Target: ribonuclease H from Bacteria, possibly one domain of it: MKKVSLITDGSCLGNPGPGGWACILRFGAVKKELFGYDPHTTNNRMELMAPIQGLLALKEPCEVEITTDCEYVRKGITEWIIRWKRIGWGKGDWTVRHADLWIELDELVAMHRTTWLWTKGHADHEDNNRCDCLAQNAARTQTSSFADGVPHAPLRRALGADYVPPRPQASLFDEADAEDEGGDDPA

Starting binder, a 68-residue minibinder and the first parent sequence: QSDSDFTPEEKAILKFRLRKVHRAYRGSPDKSIVRRVRRMRRSFAKGRLFGAIREGVEELSPNLHDVI

Predicted structure:
């Protein structure tokens, strides 16, 4: 099984606003930089998109060390996801915020052997700083590394042909991604 | 390459890639792609047409943007 390093970052100019994501894949001497954009999104969505796209770019099952500095992703992976899966990503009329991306990430993580590295900021590693620059530039310029503008890995249908996750606009004043939005109210 | 020439490792990689193609396209509004992927999955399950399935996966791989 190939051992791959995956460094990720997301950026958003406003919250909501123009966003960008980036990731850096390393396998031995091989390095690949990927980035993409969304004209109207949130920071937490871009932080989720980066690992999703990095994992999608692998041609086969790998042992992947995934690096992020995002607390929302950390809490989701380490604390909330077990409960979210147990309750079916929602309860009654309520659905887990960004469930479309969380379901995609969970499925991709299950296809590989993953280990998560939680970092503090960008100050102490060249790849982390480069990834942050790529994500910020993608957000600012609305460009991608894909030549044909291939869409970001949106979850098209999570639970059936007609399922569409709720849009993250349940509160106009809370549309900005705070760590509270995505994870702490499974009941 | 005939179906009997595919090694267990080659079949495992093909199964993984076909699963990823299915996840990427199962919600696609392009119903011809959805049907094509469904046919490839059925043929794989029957142990048939591995060469054709590999070609189909390769054709759909640019939409996955695999790099490593």
């Amino acid at each position: 099984m190939k051992k791959v390093s995956l460094i990720t970052d997301g950026s958003c100019l406003g919250n909501p606003g123009p966003g960008g994501w980036a990731c850096i894949l390393r396998f031995g001497a091989v390095k690949k930089e990927l980035f993409g954009y969304d004209p109207h999104t949130t920071n937490n969505r871009m932080e989720l998109m980066a690992p999703i796209q990095g994992l999608l770019a692998l041609k086969e099952p790998c042992e992947v060390e995934i690096t992020t500095d995002c607390e929302y992703v950390r809490k989701g992976i380490t604390e909330w996801i077990i409960r979210w899966k147990r309750i079916g990503w929602g309860k009654g009329d309520w659905t887990v915020r960004h469930a479309d991306l969380w379901i995609e990430l969970d499925e991709l993580v299950a296809m590989h052997r993953t280990t998560w590295l939680w970092t503090k900021g960008h100050a102490d590693h060249e790849d982390n700083n480069r990834c942050d620059c790529l994500a910020q530039n993608a957000a600012r310029t609305q460009t991608s590394s894909f030549a044909d503008g291939v869409p970001h890995a949106p979850l098209r249908r999570a639970l059936g042909a007609d399922y569409v996750p709720p849009r993250p606009q349940a509160s106009l004043f809370d549309e900005a991604d705070a760590e509270d939005e995505g994870g702490d109210d499974p009941a | 390459q005939s179906d009997s020439d595919f090694t267990p490792e080659e079949k495992a990689i093909l199964k993984f890639r076909l699963r990823k193609v299915h996840r990427a396209y199962r919600g696609s509004p392009d119903k011809s792609i959805v049907r094509r992927v469904r046919r490839m999955r059925r043929s794989f399950a029957k142990g048939r047409l591995f060469g054709a399935i590999r070609e189909g996966v390769e054709e759909l791989s640019p939409n996955l943007h695999d790099v490593i």

Nothing here was tested at the bench: the structures and every effect on binding are model predictions.

### Mutant 1: L64Y

L64Y replaces a leucine in the binder's C-terminal loop with tyrosine. Predicted binding is essentially unchanged, and the parent sequence is kept. L64 makes only slight contact with target residue L56, whereas Y64 lies against target A158. The binder also shifts on the target. H65 no longer packs against V150, and I68 loses its packing on K32 and its backbone-backbone hydrogen bond with A57. The aromatic ring finds a new surface, but this gain is probably offset by the losses elsewhere in the same loop.

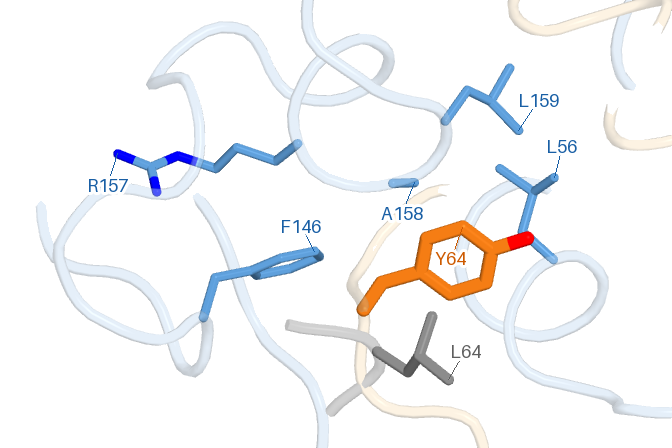
Close-up of L64Y, with the old side chain in gray, the new one in orange and target residues including L56, R157 and A158 in blue. Each close-up shows one of several predicted models, with close polar atoms joined by dashes; the discussion ignores those that don't recur across predictions.

### Mutant 2: I68N

I68N changes the binder's last residue from isoleucine to asparagine. The mutant is predicted to bind worse, so the parent sequence stands. In the parent, I68 packs on target residues L25, F27, K32 and L58, while its backbone hydrogen-bonds with the backbones of A57 and K59. The model gives no reliable placement for N68, so its new contacts cannot be described. A likely reason for the loss is polarity: asparagine's amide is a poor substitute for a greasy side chain against L25, F27 and L58.

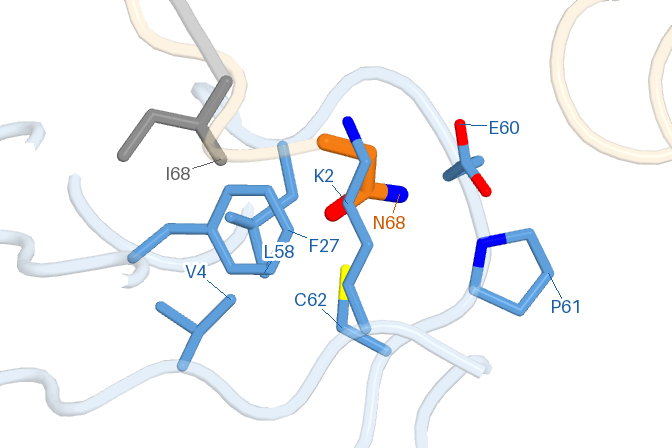
Close-up of I68N, laid onto the parent pose, beside target residues including F27, L58 and E60.

### Mutant 3: I68Q

I68Q tests glutamine at the same terminal position. The calculation disfavors it, and the parent sequence is again retained. The contacts at stake are those of I68 described above: packing on L25, F27, K32 and L58, and backbone pairing with A57 and K59. Q68 has no dependable modelled position either. Glutamine is longer than asparagine but equally polar in character, so the result fits the same inference, that this part of the target prefers a hydrophobic side chain.

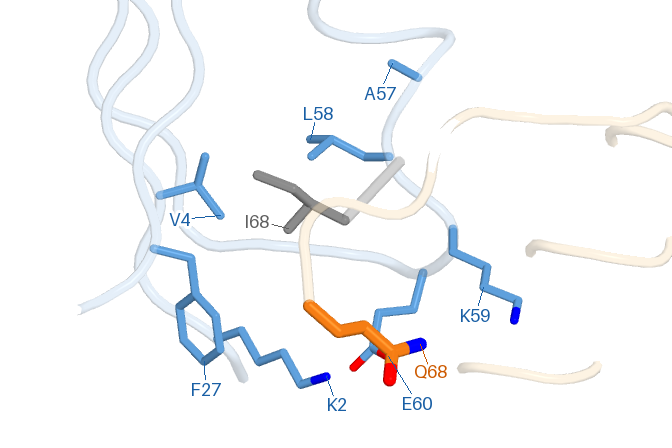
Close-up of I68Q beside target residues including F27, A57, L58 and K59.

### Mutant 4: D66H

D66H puts histidine in place of an aspartate in the C-terminal loop. Predicted binding is weaker, and the parent sequence does not change. D66 packs on target residue K59, and the model does not place H66 with confidence. Aspartate is negatively charged and K59 positively charged, so removing the acid probably costs a favorable attraction, even though no salt bridge is modelled between them.

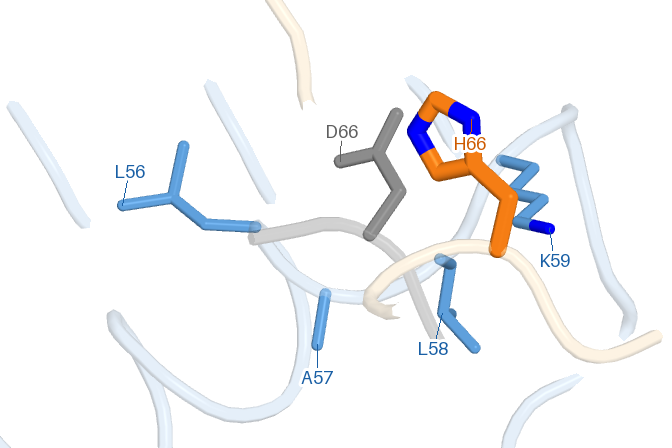
Close-up of D66H, laid onto the parent pose, beside target residues including A57, L58 and K59.

### Mutant 5: I13T

I13T exchanges isoleucine for threonine on the binder's first helix. The mutant is predicted to bind better, and it becomes the new parent sequence. I13 has no steady contact with the target, while T13 packs on E60 and P61. The pose shifts as well: R23 now packs on L56, R26 on L159 and D66 on A57, while R23 loses its salt bridge with E107 and V67 loses its packing on A57. Threonine is smaller and more polar than isoleucine, which may suit a spot beside the charged E60, although the shift in pose could contribute just as much.

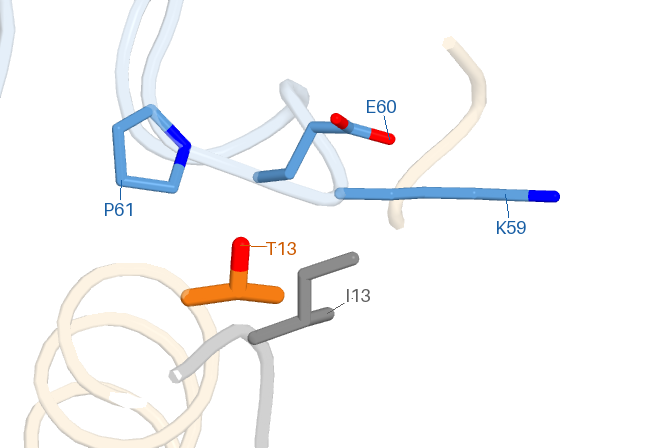
Close-up of I13T beside target residues K59, E60 and P61.

### Mutant 6: D66E

D66E lengthens the acidic side chain at position 66 while keeping its charge. It is predicted to destabilize the complex, and the parent sequence, now carrying T13, is kept. D66 packs on target residues A57 and K59; E66 keeps only K59. With the accompanying shift in pose, the side chain of R17 loses its hydrogen bond to the backbone of K59 and R26 loses its packing on L159, although R23 regains a salt bridge with E107. Since the charge is the same, the extra length is the likelier source of the trouble.

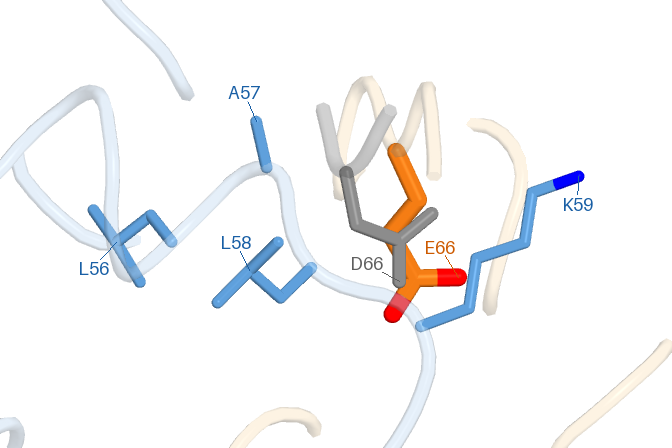
Close-up of D66E, with the parent binder laid onto the mutant pose, beside target residues including A57, L58 and K59.

### Mutant 7: F16L

F16L replaces a phenylalanine on the first helix with leucine. Predicted binding is far weaker, and the mutation is not carried forward. F16 packs on target residues L58, K59, E60, P61, M111 and H112, a broad surface for a single side chain. L16 has no confident modelled position. Leucine is also hydrophobic, so the loss probably reflects its smaller size and missing aromatic ring rather than any change in polarity.

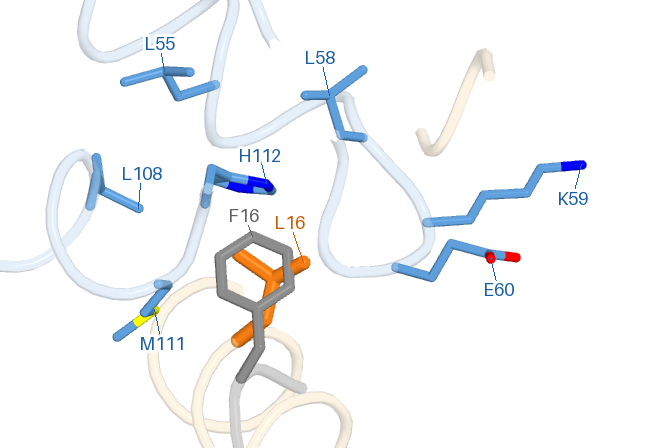
Close-up of F16L beside target residues including L58, K59, M111 and H112.

### Mutant 8: K20F/R26I

K20F/R26I replaces two basic residues with hydrophobic ones, K20 on the first helix and R26 in the loop that follows it. The calculation strongly disfavors the pair, and the parent sequence stays in place. K20 packs on target residue L56, and its side chain hydrogen-bonds to the backbones of L56 and L58. F20 packs on L56, L108, M111 and L155 but loses those hydrogen bonds. R26 packs on L159, and I26 has no steady contact. The whole binder adopts a different pose. Lost hydrogen bonding by K20 may matter, but the two mutations are not separated here.

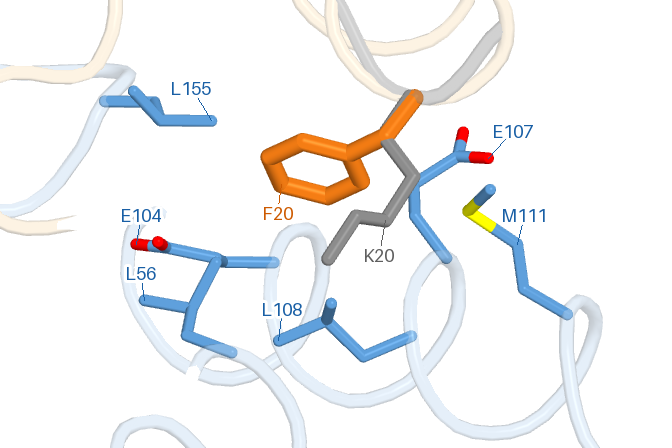
Close-up of K20F from the K20F/R26I mutant, with the parent binder laid onto the mutant pose, beside target residues including L56, L108, M111 and L155.

### Mutant 9: G27D/H65P

G27D/H65P places an aspartate in the loop after the first helix and a proline in the C-terminal loop. The double mutant is predicted to bind better and becomes the parent sequence. G27 has no steady contact, while D27 forms a salt bridge with target residue R157. H65 packs on F146, and P65 packs on both F146 and V150. Elsewhere, V67 regains packing on A57, but R26 leaves L159 and comes close to the like-charged R157, D66 loses A57, and I68 loses its backbone hydrogen bond with A57. The new opposite-charge pairing is a plausible help, yet the benefit belongs to the pair and cannot be assigned to either mutation.

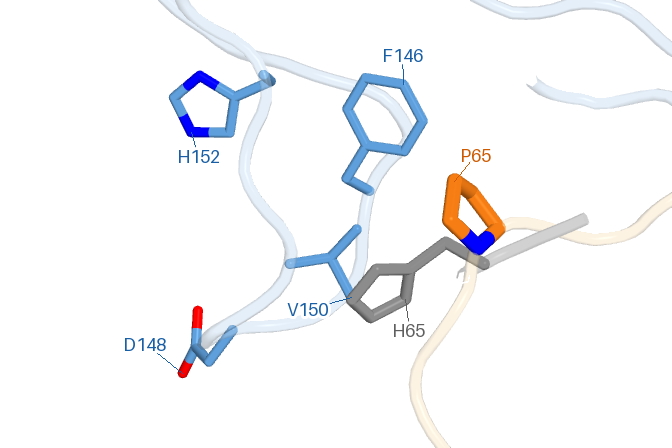
Close-up of H65P from the G27D/H65P mutant beside target residues including F146 and V150.

### Mutant 10: R23K/R38K

R23K/R38K swaps arginine for lysine at two helical positions. The complex is predicted to be greatly destabilized, and both arginines remain in the parent sequence. R23, on the first helix, packs on target residues L56 and L155 and forms a salt bridge with E104. R38, on the second helix, has no steady contact. Neither lysine is placed with confidence. Both mutations preserve positive charge, so loss of charge cannot be the explanation. The contacts do not settle what is, nor which mutation is responsible.

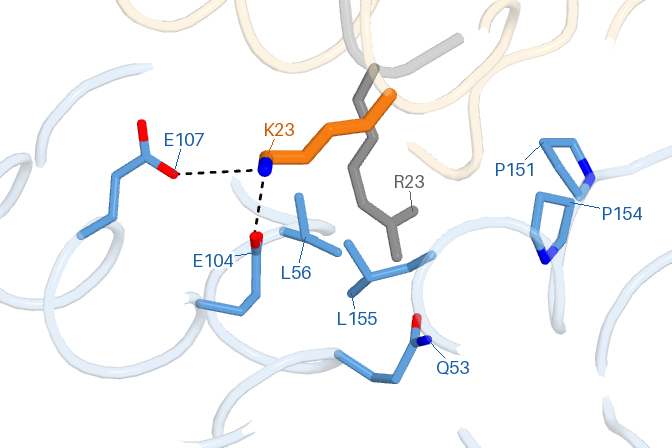
Close-up of R23K from the R23K/R38K mutant beside target residues including L56, E104, E107 and L155.

### Mutant 11: D66E

D66E is tried again, now in a parent sequence that contains T13, D27 and P65. This time predicted binding is about the same, and D66 is retained. D66 packs on K59 in this parent, and so does E66; the listed difference is that V67 loses its packing on A57. Here D66 has no contact with A57 to lose, which may be why the longer acid is better tolerated than before.

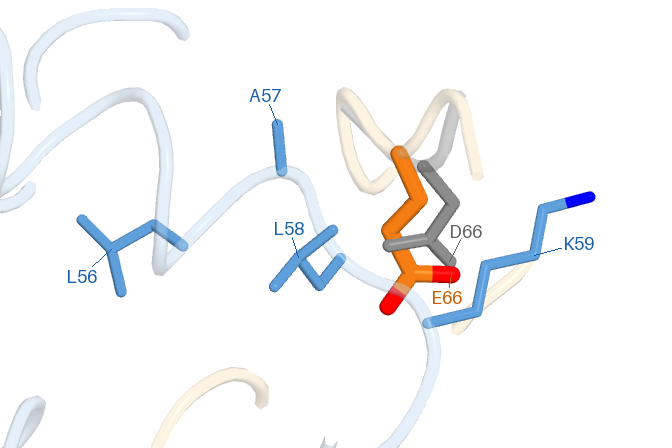
Close-up of D66E in the later parent sequence beside target residues including A57, L58 and K59.

### Mutant 12: H22Y

H22Y introduces tyrosine for histidine on the first helix. Predicted binding is weaker, and the parent sequence is unchanged. Neither H22 nor Y22 makes a steady contact with the target, so the interface offers no explanation for this result.

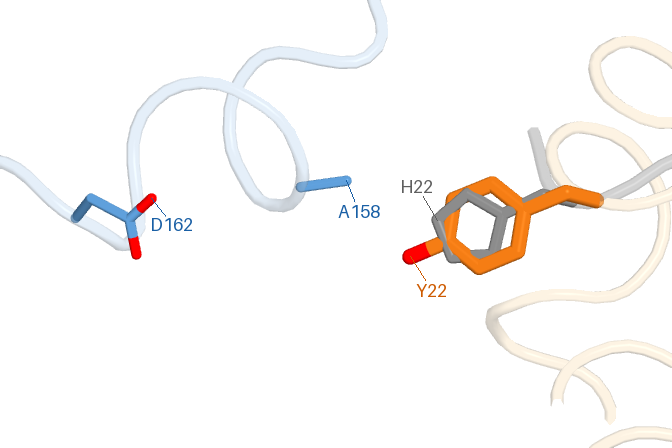
Close-up of H22Y beside target residues A158 and D162.

### Mutant 13: R19Y

R19Y replaces an arginine on the first helix with tyrosine. The mutant is predicted to bind far better, and Y19 enters the parent sequence. R19 forms salt bridges with target residues E104 and E107 and packs on E107 and M111. Y19 gives up those salt bridges but packs on L56, E104, E107, L108 and M111, and it hydrogen-bonds to E104. Other contacts disappear: K15 no longer packs on M111, D27 loses its salt bridge with R157, and R26 is no longer near that like charge. Tyrosine combines an aromatic ring with a polar hydroxyl, which probably suits a surface where hydrophobic and acidic residues meet.

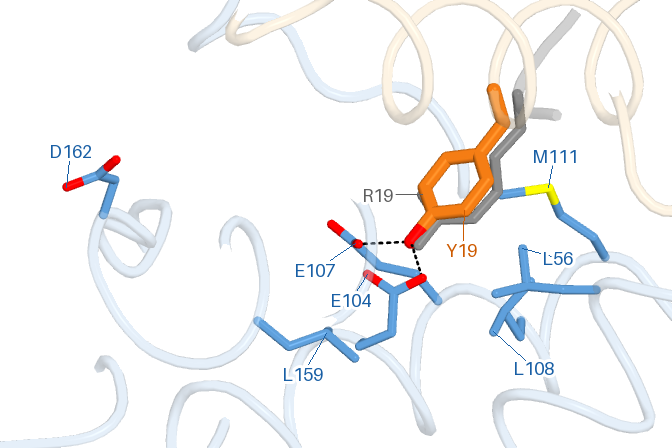
Close-up of R19Y beside target residues including L56, E104, E107, L108 and M111.

### Mutant 14: F16L/Y19E

F16L/Y19E changes two aromatic residues on the first helix, one to leucine and the other to glutamate. Predicted binding is far weaker, and the parent sequence is kept. L16 still packs on E60, P61, M111 and H112 but loses L58 and K59. E19 keeps only its packing on M111 and sits near E107, which has the same charge. The pose shifts, T13 loses P61, and R23 gains a salt bridge with E107. Repulsion between E19 and E107 may contribute, but F16L alone was already strongly unfavorable in an earlier parent, so the share due to Y19E is unknown.

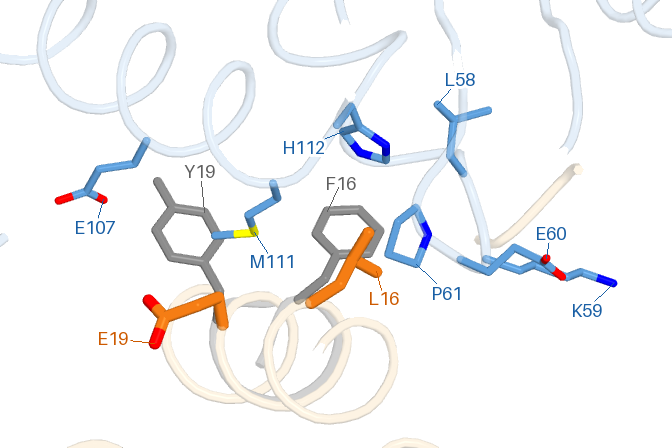
Close-up of F16L/Y19E beside target residues including L58, K59, E107 and M111.

### Mutant 15: A45L

A45L enlarges a small residue on the second helix. Predicted binding is effectively unaltered, and A45 stays. A45 only grazes target residue E175, while L45 packs on F173. The larger hydrophobic side chain finds a partner, but this contact at the edge of the interface apparently adds little.

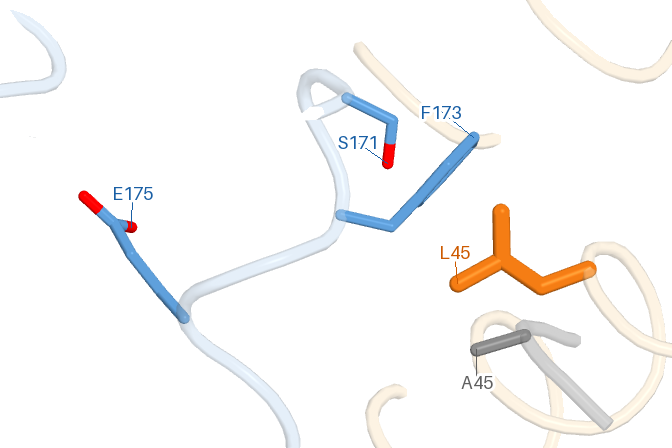
Close-up of A45L beside target residues S171, F173 and E175.

### Resulting sequence

The best design is the parent sequence left by R19Y, which differs from the starting binder by I13T, R19Y, G27D and H65P and is predicted to bind far better: QSDSDFTPEEKATLKFRLYKVHRAYRDSPDKSIVRRVRRMRRSFAKGRLFGAIREGVEELSPNLPDVI

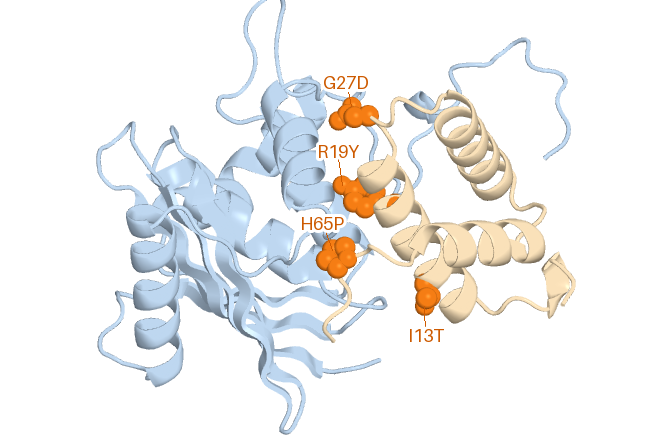
The whole complex, with the target in pale blue, the binder in pale orange and the side chains that differ from the starting binder shown as orange spheres.

### What this target wants from a binder

The predictions favor a first helix that combines aromatic packing with well-placed basic residues. Position 16 calls for phenylalanine, which covers L58, K59, E60, P61, M111 and H112; leucine fails there alone and in combination. Position 19 favors tyrosine over arginine, in contact with L56, E104, E107, L108 and M111. Glutamate looks unwise beside those target acids, though it was tried only together with F16L.

Among the basic residues, R17 and K20 hydrogen-bond through their side chains to the target backbone, R17 at K59 and K20 at L56 and L58. R23 packs on L56, E104 and L155 and forms a salt bridge with E104. Keeping K20 and R23 is the cautious choice, but their replacements were tested only in pairs. At position 13, a small polar threonine, now packed on P61, is preferred to isoleucine.

The C-terminal loop needs a hydrophobic end. I68 packs on L25, F27, K32 and L58, and both polar amides tried there are disfavored. Position 66, next to K59, favors an acid: aspartate is the safer choice, glutamate ranges from worse to neutral depending on the parent, and histidine is worse. V67 adds packing on K32 and A57 and a backbone hydrogen bond with A57, but was never varied.

On the second helix, R41 and R42 form salt bridges with D177 and D180, also untested by mutation. G27D and H65P helped as a pair, and the D27 salt bridge is absent from the best design, so neither deserves separate credit. H22Y is a reminder that a residue without steady target contact can still affect the prediction.